The target was a DUF4358 domain-containing protein from Paenibacillus.

Target sequence: MYDLGTEQVEDFLVYTASSNVRADEIVVIKVKDESQIDSVKASIARRIDAQAVKFKDYRPDEYALLEKHVLKVKSHYVLFAVSADAEQIEKAFDEALK

Starting antibody Fv, with its heavy chain (HC) and light chain (LC) each numbered sequentially: VH: QVQLVQSGAEVKKPGASVKVSCKASGYTFTYGAISWVRQAPGQGLEWMGVIFPDGDTSYAQKLQGRVTMTTDTSTSTAYMELRSLRSDDTAVYYCARYIEDKGLVWGQGTTVTVSS VL: DIQMTQSPSSLSASVGDRVTITCRASEDIRKAVSWYQQKPGKAPKLLIYAASSLQTGVPSRFSGSGSGTDFTLTISSLQPEDFATYYCQQKYGSDTFGQGTKLEIK

This is the structural model for those sequences.
């Protein structure tokens, strides 16, 4: 799914839907060094592209969720969220890192 | 002008397998999910599964273990294989996919009859 | 798998009538419902996707509504060509169909 090694990532949480026919996904990645953030964002961009090809002509409302994704960087953390609740997830991420 | 053309009708005995093909006609095979749906005589529609452009699949729980969906991009053809056939697998089998500017396009259907 | 229960199973109506068909999902599926029309001997035709979005080329007398578990297909003024069987389909999980509603001429 993501091609990130232990040299780049200190910790992570991944939630995906139980089925490969839904786009729901919440990822929080803590990088070891802020210089690794661009590599993490590139991996997320490849994930987005793969999911877009999958859903665009199959499930328009899953594709719409994917297009409304949240991608946010704060300190050593990267949040990627595809969800009907992406805005609430973003707010929770911001609050947790105050 | 864009069509999904399916293989011809098949008669099978219980325990056999059937492999139905679905070929895109009138354009180069493009990347998109291909769904398979069947309909027994006088019955409603039953979703069988979907195959995605990367080869990943999702199958109806009822058919897990008996169905395999594949594609061959060199021939622009999708395949659905159903194994260990039973009499209640008698149905018309359809492939369907979304095609830009035409919407959801269905194959003409393939009648599979399973009888002793 | 998520069950979709359609109601009614069959319906008699006259040209010009307003018709509603309902579909209930066994769990919250947001707006992930499609509606199809099928005439005998033919493949189904997509009418509505994402609960309320009209497929290109479908007459505006067809409309869909609902979210969560309860969904409705409405035909505002029946035409002779609308007598067919209608199916809902959930596209949240494994794409299951309702059992169908046969719409017949009165």
């Amino acid at each position: 799914m993501y091609d990130l090694g232990t040299e780049q990532v200190e910790d992570f949480l991944v939630y995906t839907a139980s089925s490969n026919v839904r786009a729901d996904e919440i990822v929080v990645i803590k990088v070891k060094d802020e210089s690794q953030i661009d590599s993490v964002k590139a991996s997320i961009a490849r994930r987005i592209d793969a999911q877009a090809v999958k859903f665009k002509d199959y499930r328009p409302d899953e594709y719409a969720l994917l297009e409304k994704h949240v991608l946010k960087v704060k300190s050593h953390y990267v949040l990627f969220a595809v969800s009907a609740d992406a805005e609430q997830i973003e707010k929770a991420f911001d609050e947790a890192l105050k | 002008q864009v069509q999904l053309v399916q293989s011809g009708a098949e008669v099978k005995k219980p325990g056999a397998s059937v492999k139905v093909s679905c070929k895109a006609s009138g354009y180069t095979f493009t990347y998109g999910a291909i769904s398979w749906v069947r309909q027994a005589p006088g019955q409603g529609l039953e979703w069988m599964g979907v195959i995605f452009p990367d080869g990943d699949t999702s199958y109806a729980q009822k058919l897990q273990g008996r169905v395999t969906m594949t594609t061959d991009t060199s021939t622009s053809t999708a395949y659905m294989e159903l194994r260990s056939l039973r009499s209640d697998d008698t149905a018309v089998y359809y492939c369907a996919r979304y095609i830009e500017d035409k919407g959801l396009v269905w194959g003409q259907g393939t009648t599979v009859t399973v009888s002793s | 798998d998520i069950q979709m229960t359609q109601s009614p199973s069959s319906l008699s109506a006259s040209v010009g009538d307003r018709v509603t068909i309902t579909c209930r999902a066994s769990e919250d599926i947001r707006k992930a419902v499609s509606w199809y029309q099928q005439k005998p001997g033919k493949a189904p035709k997509l009418l509505i996707y994402a609960a309320s979005s009209l497929q290109t080329g479908v007459p505006s007398r067809f409309s869909g509504s609902g979210s969560g578990t309860d969904f409705t297909l409405t035909i505002s003024s029946l035409q002779p060509e609308d007598f067919a069987t209608y199916y809902c389909q959930q596209k949240y999980g494994s794409d299951t169909f309702g059992q169908g509603t046969k719409l017949e001429i009165k």

All structures and binding effects described here were predicted by computer rather than measured.

The first design carried LC Gly93Asp, and its predicted affinity came out behind that of the parent sequence. Gly93, in CDR-L3, had made a backbone hydrogen bond to target Arg59. An acid near an arginine might sound attractive, but the variant could not be placed on the target with confidence. Glycine may allow a loop shape that aspartate does not, and it stayed.

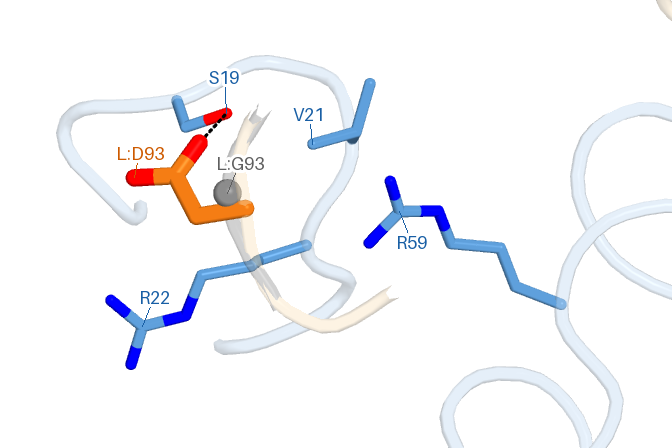
LC Gly93Asp near target Ser19, Val21, Arg22 and Arg59, with the old side chain in gray, the new one in orange and target residues in blue. Here and below, any dashes link polar atoms that lie close in one sampled model; a bond that most other predictions lack is treated as absent in the text.

With HC Asp56Glu and HC Lys102Tyr in place, predicted binding rose. In CDR-H2, the longer Glu56 kept the hydrogen bond to target Asn20, packed against that residue and reached target Lys54 to form a salt bridge. In CDR-H3, Lys102 had made no lasting contact, whereas Tyr102 lay against target Lys56, Asp57 and Pro60 and hydrogen-bonded to the Lys56 backbone. HC Tyr98 also picked up contact with target Tyr58. Either substitution could have driven the gain, and both entered the parent sequence.

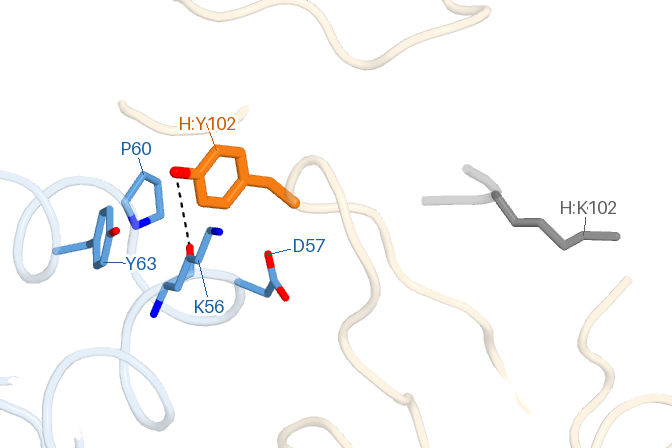
HC Lys102Tyr near target Lys56, Asp57, Pro60 and Tyr63, with the earlier binder overlaid on the new pose.

Think of the next pair, HC Tyr98Phe and HC Tyr102Lys, as a predicted downgrade. Phe98 still rested on target Asp57 but lost target Tyr58, while the restored Lys102 again found no stable partner. Both changes thinned the packing between CDR-H3 and the target helix, which probably explains the decline. Neither was kept.

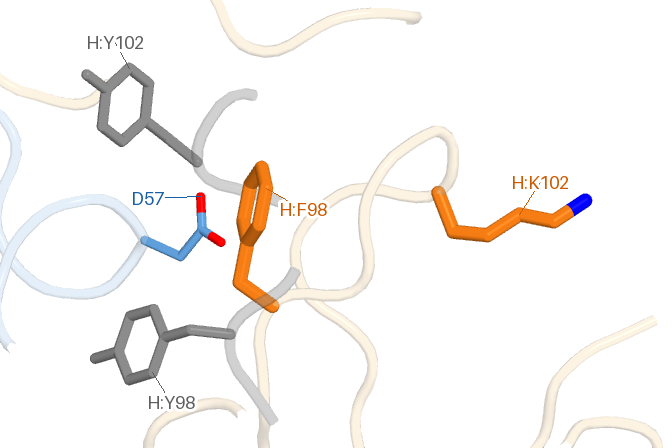
HC Tyr102Lys and HC Tyr98Phe with target Asp57, the earlier binder overlaid on the new pose.

For the LC Ser94Met design, computed binding strength was higher than for the parent sequence. Ser94, in CDR-L3, had only grazed target Arg59, but the long, nonpolar methionine packed against Val21 in a target loop. That hydrophobic contact seems to have outweighed losses elsewhere: HC Phe52 left Val21, and HC Tyr102 gave up its hydrogen bond to the target Lys56 backbone. Met94 was carried forward.

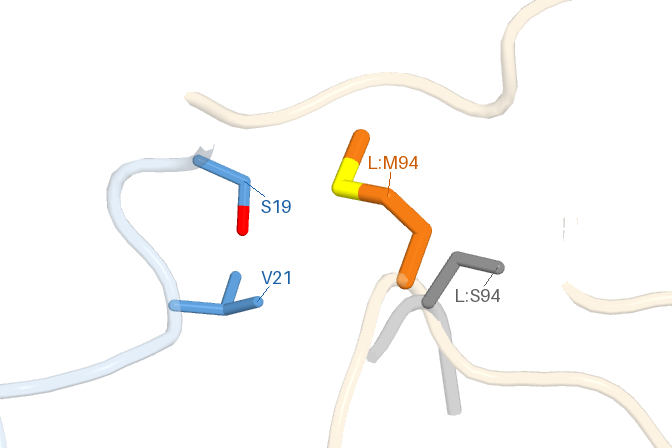
LC Ser94Met beside target Ser19 and Val21.

Given HC Tyr98His and LC Tyr92Pro, the binder was predicted to fall far short of the parent sequence. HC Tyr98 had packed against target Asp57 and Tyr58. LC Tyr92, in CDR-L3, had both packed against and hydrogen-bonded to target Arg22, while its backbone bonded to target Arg59. No reliable pose emerged for the variant. Proline removes the aromatic ring and constrains the backbone, so it is a plausible cause, though the smaller, more polar histidine may have contributed.

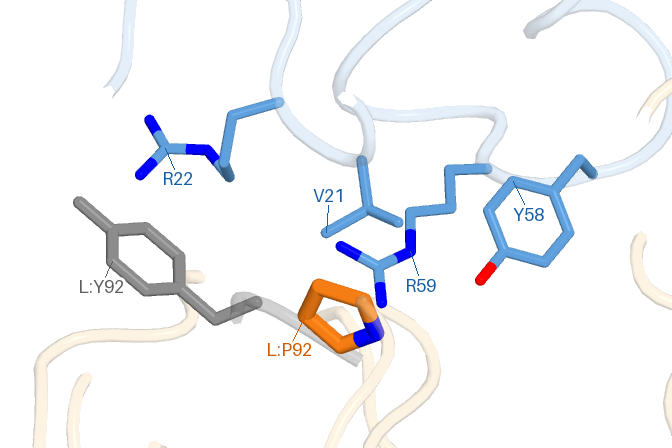
LC Tyr92Pro near target Val21, Arg22, Tyr58 and Arg59, with the variant overlaid on the earlier design's pose.

The design combining HC Tyr102Ala with LC Tyr92Ser came out far behind in modelled affinity. Ala102 lost the contact with target Pro60. Ser92 still hydrogen-bonded to target Arg22, now through a backbone bond as well, but it no longer packed there or bonded to target Arg59. Polar contacts alone apparently could not make up for removing both rings.

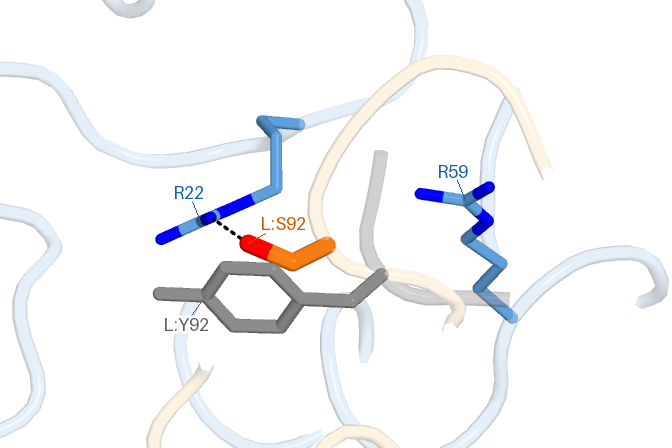
LC Tyr92Ser with target Arg22 and Arg59.

With HC Tyr98Phe and LC Asp95Tyr, expected binding fell steeply. Asp95, in CDR-L3, had formed a salt bridge with target Arg59, which a bulky, neutral tyrosine cannot provide, and Phe98 lacked the hydroxyl of the residue that had packed on target Asp57 and Tyr58. The pose was too uncertain to show new contacts, leaving the lost charge pair a likely but unproven explanation.

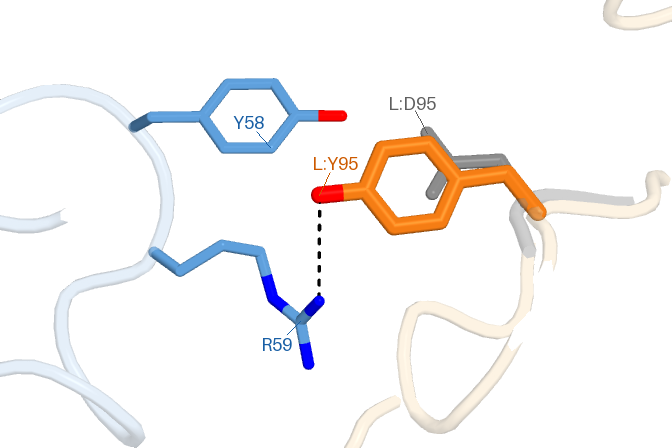
LC Asp95Tyr with target Tyr58 and Arg59.

HC Ala33Ser together with HC Ser58Arg amounted to a large predicted downgrade. Ala33, in CDR-H1, had sat against target Tyr58, and Ser58, in CDR-H2, had hydrogen-bonded to target Asn20. The variant found no dependable binding position. A hydroxyl might be unwelcome against the target's ring, or arginine might be too large beside Asn20, but this design could not separate the two.

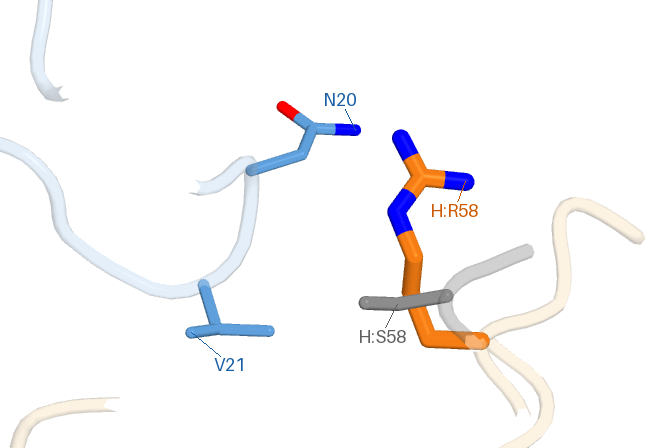
HC Ser58Arg beside target Asn20 and Val21.

Binding strength for the HC Ser58Gly and HC Ile99Arg design was computed to be lower than for the parent sequence. Without the serine hydroxyl, Gly58 lost the hydrogen bond and only brushed target Asn20. Arg99, in CDR-H3, remained as marginal to target Asp57 as isoleucine had been and formed no salt bridge. HC Phe52 regained target Val21, but that apparently did not compensate.

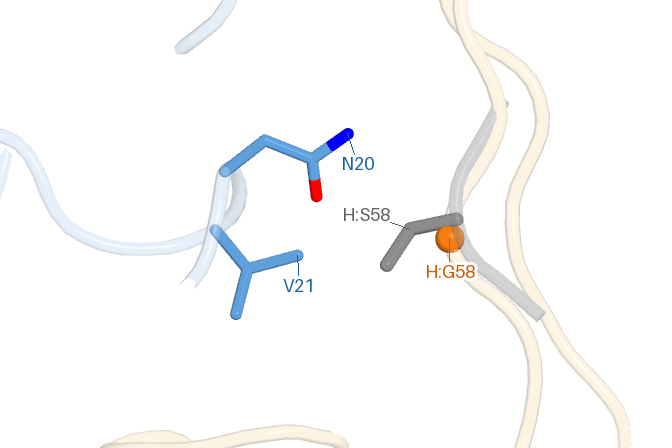
HC Ser58Gly beside target Asn20 and Val21.

With LC Arg30Ile alone, the binder was predicted to underperform the parent sequence by a wide margin. Arg30, in CDR-L1, lay close to the similarly charged target Arg22, so replacing it might have relieved repulsion. Ile30 made no persistent contact, and the contacts do not explain so large a loss. Arg30 had formed a salt bridge with target Asp24 in the starting design, so a broader attraction to nearby acids is one possibility.

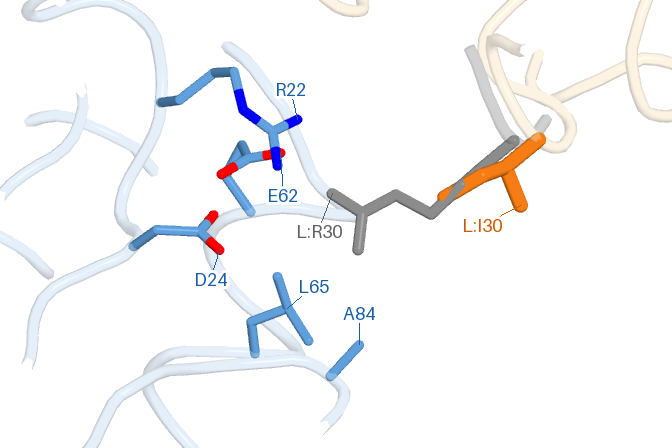
LC Arg30Ile near target Arg22, Asp24, Glu62, Leu65 and Ala84.

The predicted affinity of the HC Ala33Ser and LC Tyr92Gly design came out far behind that of the parent sequence. It altered the alanine against target Tyr58 and removed the ring that lay on target Arg22, and no trustworthy pose resulted. Glycine may also have loosened the stretch of CDR-L3 whose backbone held target Arg59.

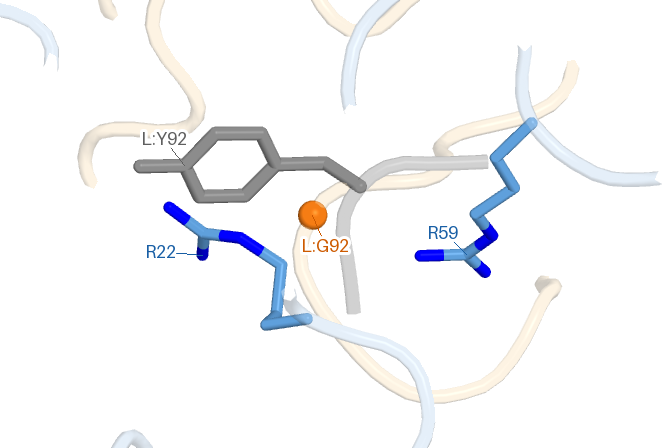
LC Tyr92Gly with target Arg22 and Arg59.

Once HC Asp54Gln and HC Tyr102His were in place, modelled binding rose. Asp54, in CDR-H2, had no consistent partner, while the longer, neutral Gln54 packed against Val53 on the target helix. His102 preserved the contact with target Pro60, suggesting that a smaller ring was enough. HC Glu56 added packing against target Lys54, although LC Lys91 stopped packing against target Arg59. The substitutions were not tested separately, and both joined the parent sequence.

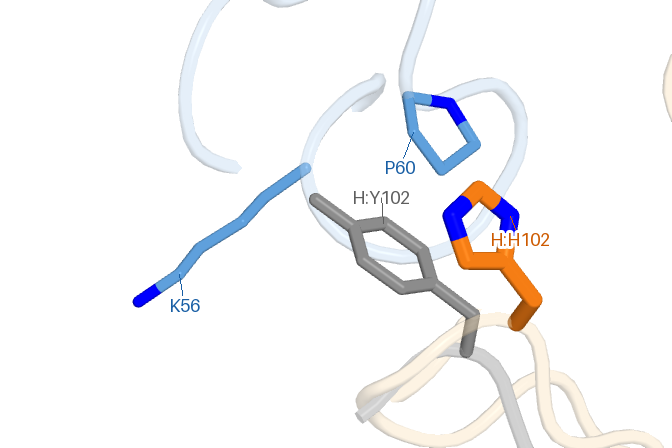
HC Tyr102His with target Lys56 and Pro60.

Think of HC Thr57Arg with LC Tyr92Glu as a major downgrade in predicted binding. Arg57, in CDR-H2, kept threonine's backbone hydrogen bond to target Asn20 and added nothing. Glu92 retained the backbone bond to target Arg59 and formed a salt bridge with target Arg22, and LC Arg30 gained another with target Glu62. What disappeared was the packing on Arg22, hinting that a ring against this arginine was worth more than an opposite charge, though Arg57 may have carried its own cost.

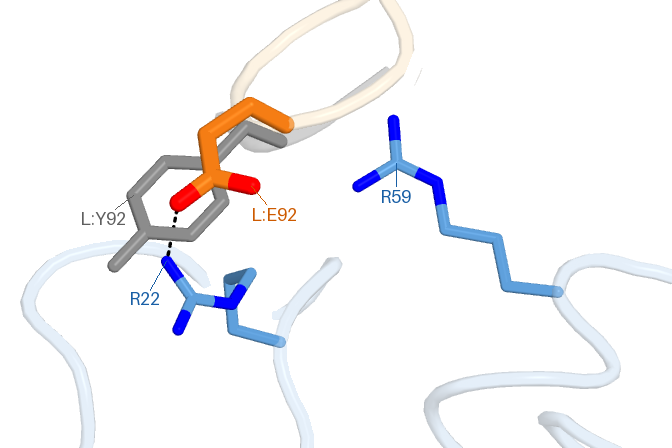
LC Tyr92Glu with target Arg22 and Arg59.

For HC Ile99Val, computed binding strength was about level with the parent sequence. Both branched, nonpolar residues made only glancing contact with target Asp57, so trimming a carbon changed little at the interface. Ile99 stayed.

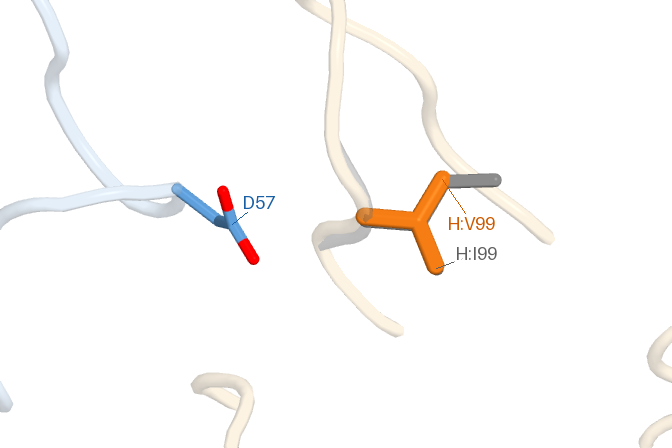
HC Ile99Val beside target Asp57.

Carrying HC Tyr98Phe and LC Tyr92Pro, the binder was expected to trail the parent sequence badly. These were again the tyrosines facing target Asp57 and Tyr58 on one side and target Arg22 and Arg59 on the other, and the pose was again unresolved. Phenylalanine at HC 98 did no more to rescue a Pro92 design than histidine had.

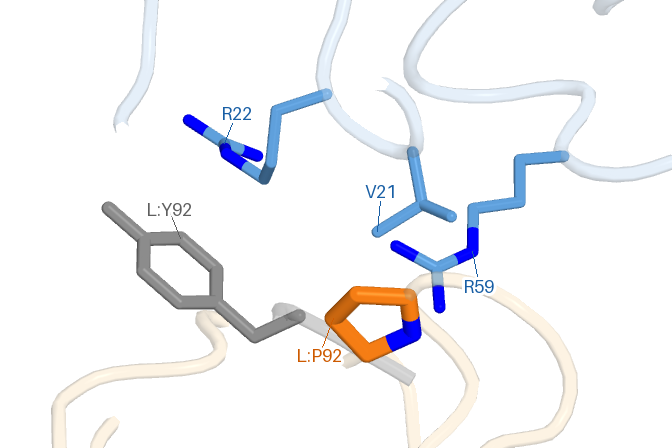
LC Tyr92Pro near target Val21, Arg22 and Arg59, with the variant overlaid on the earlier design's pose.

The design with LC Arg30Glu and LC Tyr92Gly came out far behind in predicted affinity. Reversing the charge at position 30 exchanged one like-charged neighbour, target Arg22, for another, target Glu62. Gly92 kept only faint contact with target Arg22 and Arg59. LC Asp95 gained a hydrogen bond to target Tyr58, but HC Glu56 lost its packing on target Lys54, and the parent sequence was retained.

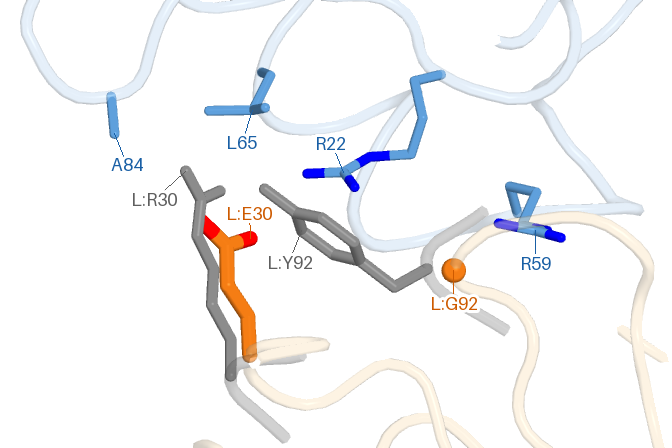
LC Tyr92Gly and LC Arg30Glu near target Arg22, Arg59, Leu65 and Ala84.

The best design overall differed from the start by HC Asp54Gln, HC Asp56Glu, HC Lys102His and LC Ser94Met. It had a confidently modelled interface and was predicted to bind far better than the starting antibody.

Final sequence: VH: QVQLVQSGAEVKKPGASVKVSCKASGYTFTYGAISWVRQAPGQGLEWMGVIFPQGETSYAQKLQGRVTMTTDTSTSTAYMELRSLRSDDTAVYYCARYIEDHGLVWGQGTTVTVSS VL: DIQMTQSPSSLSASVGDRVTITCRASEDIRKAVSWYQQKPGKAPKLLIYAASSLQTGVPSRFSGSGSGTDFTLTISSLQPEDFATYYCQQKYGMDTFGQGTKLEIK

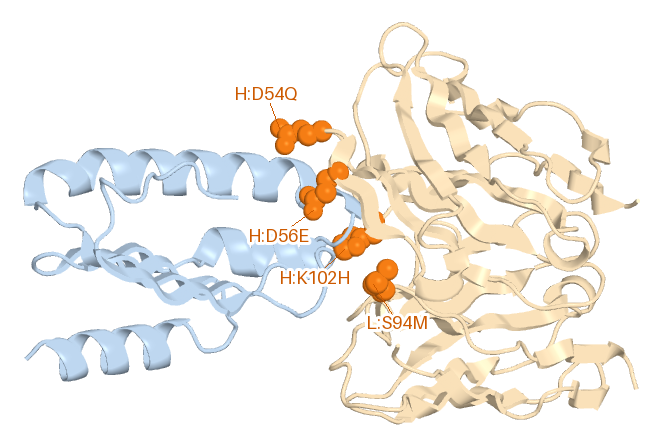
The final complex, with the target in pale blue, the binder in pale orange and side chains that differ from the start as orange spheres.

Against the target's helix, the predictions favored close packing: HC Ala33, Val50, Phe52 and Tyr98 around target Tyr58, HC Pro53 and Gln54 on target Val53, and a tyrosine or histidine ring at HC 102 on target Pro60. They also favored a long acid at HC 56 to span target Asn20 and Lys54, with the HC Thr57 backbone and a small hydroxyl at HC 58 bonding to Asn20.

On the light chain, they favored tyrosine at LC 92 against target Arg22, with the backbone of LC 91 to 93 and the acid of LC Asp95 holding target Arg59. Methionine suited LC 94, where it first met target Val21 and ended up against target Ser19.

The clearest changes to avoid, each tested alone, were aspartate for LC Gly93 and isoleucine for LC Arg30. Every design that replaced LC Tyr92 or HC Tyr98 also lost predicted affinity, although always alongside another substitution. Charges added simply because an opposite charge lay nearby did not reliably help, and the predicted gains all came with new packing that left the central contacts in place.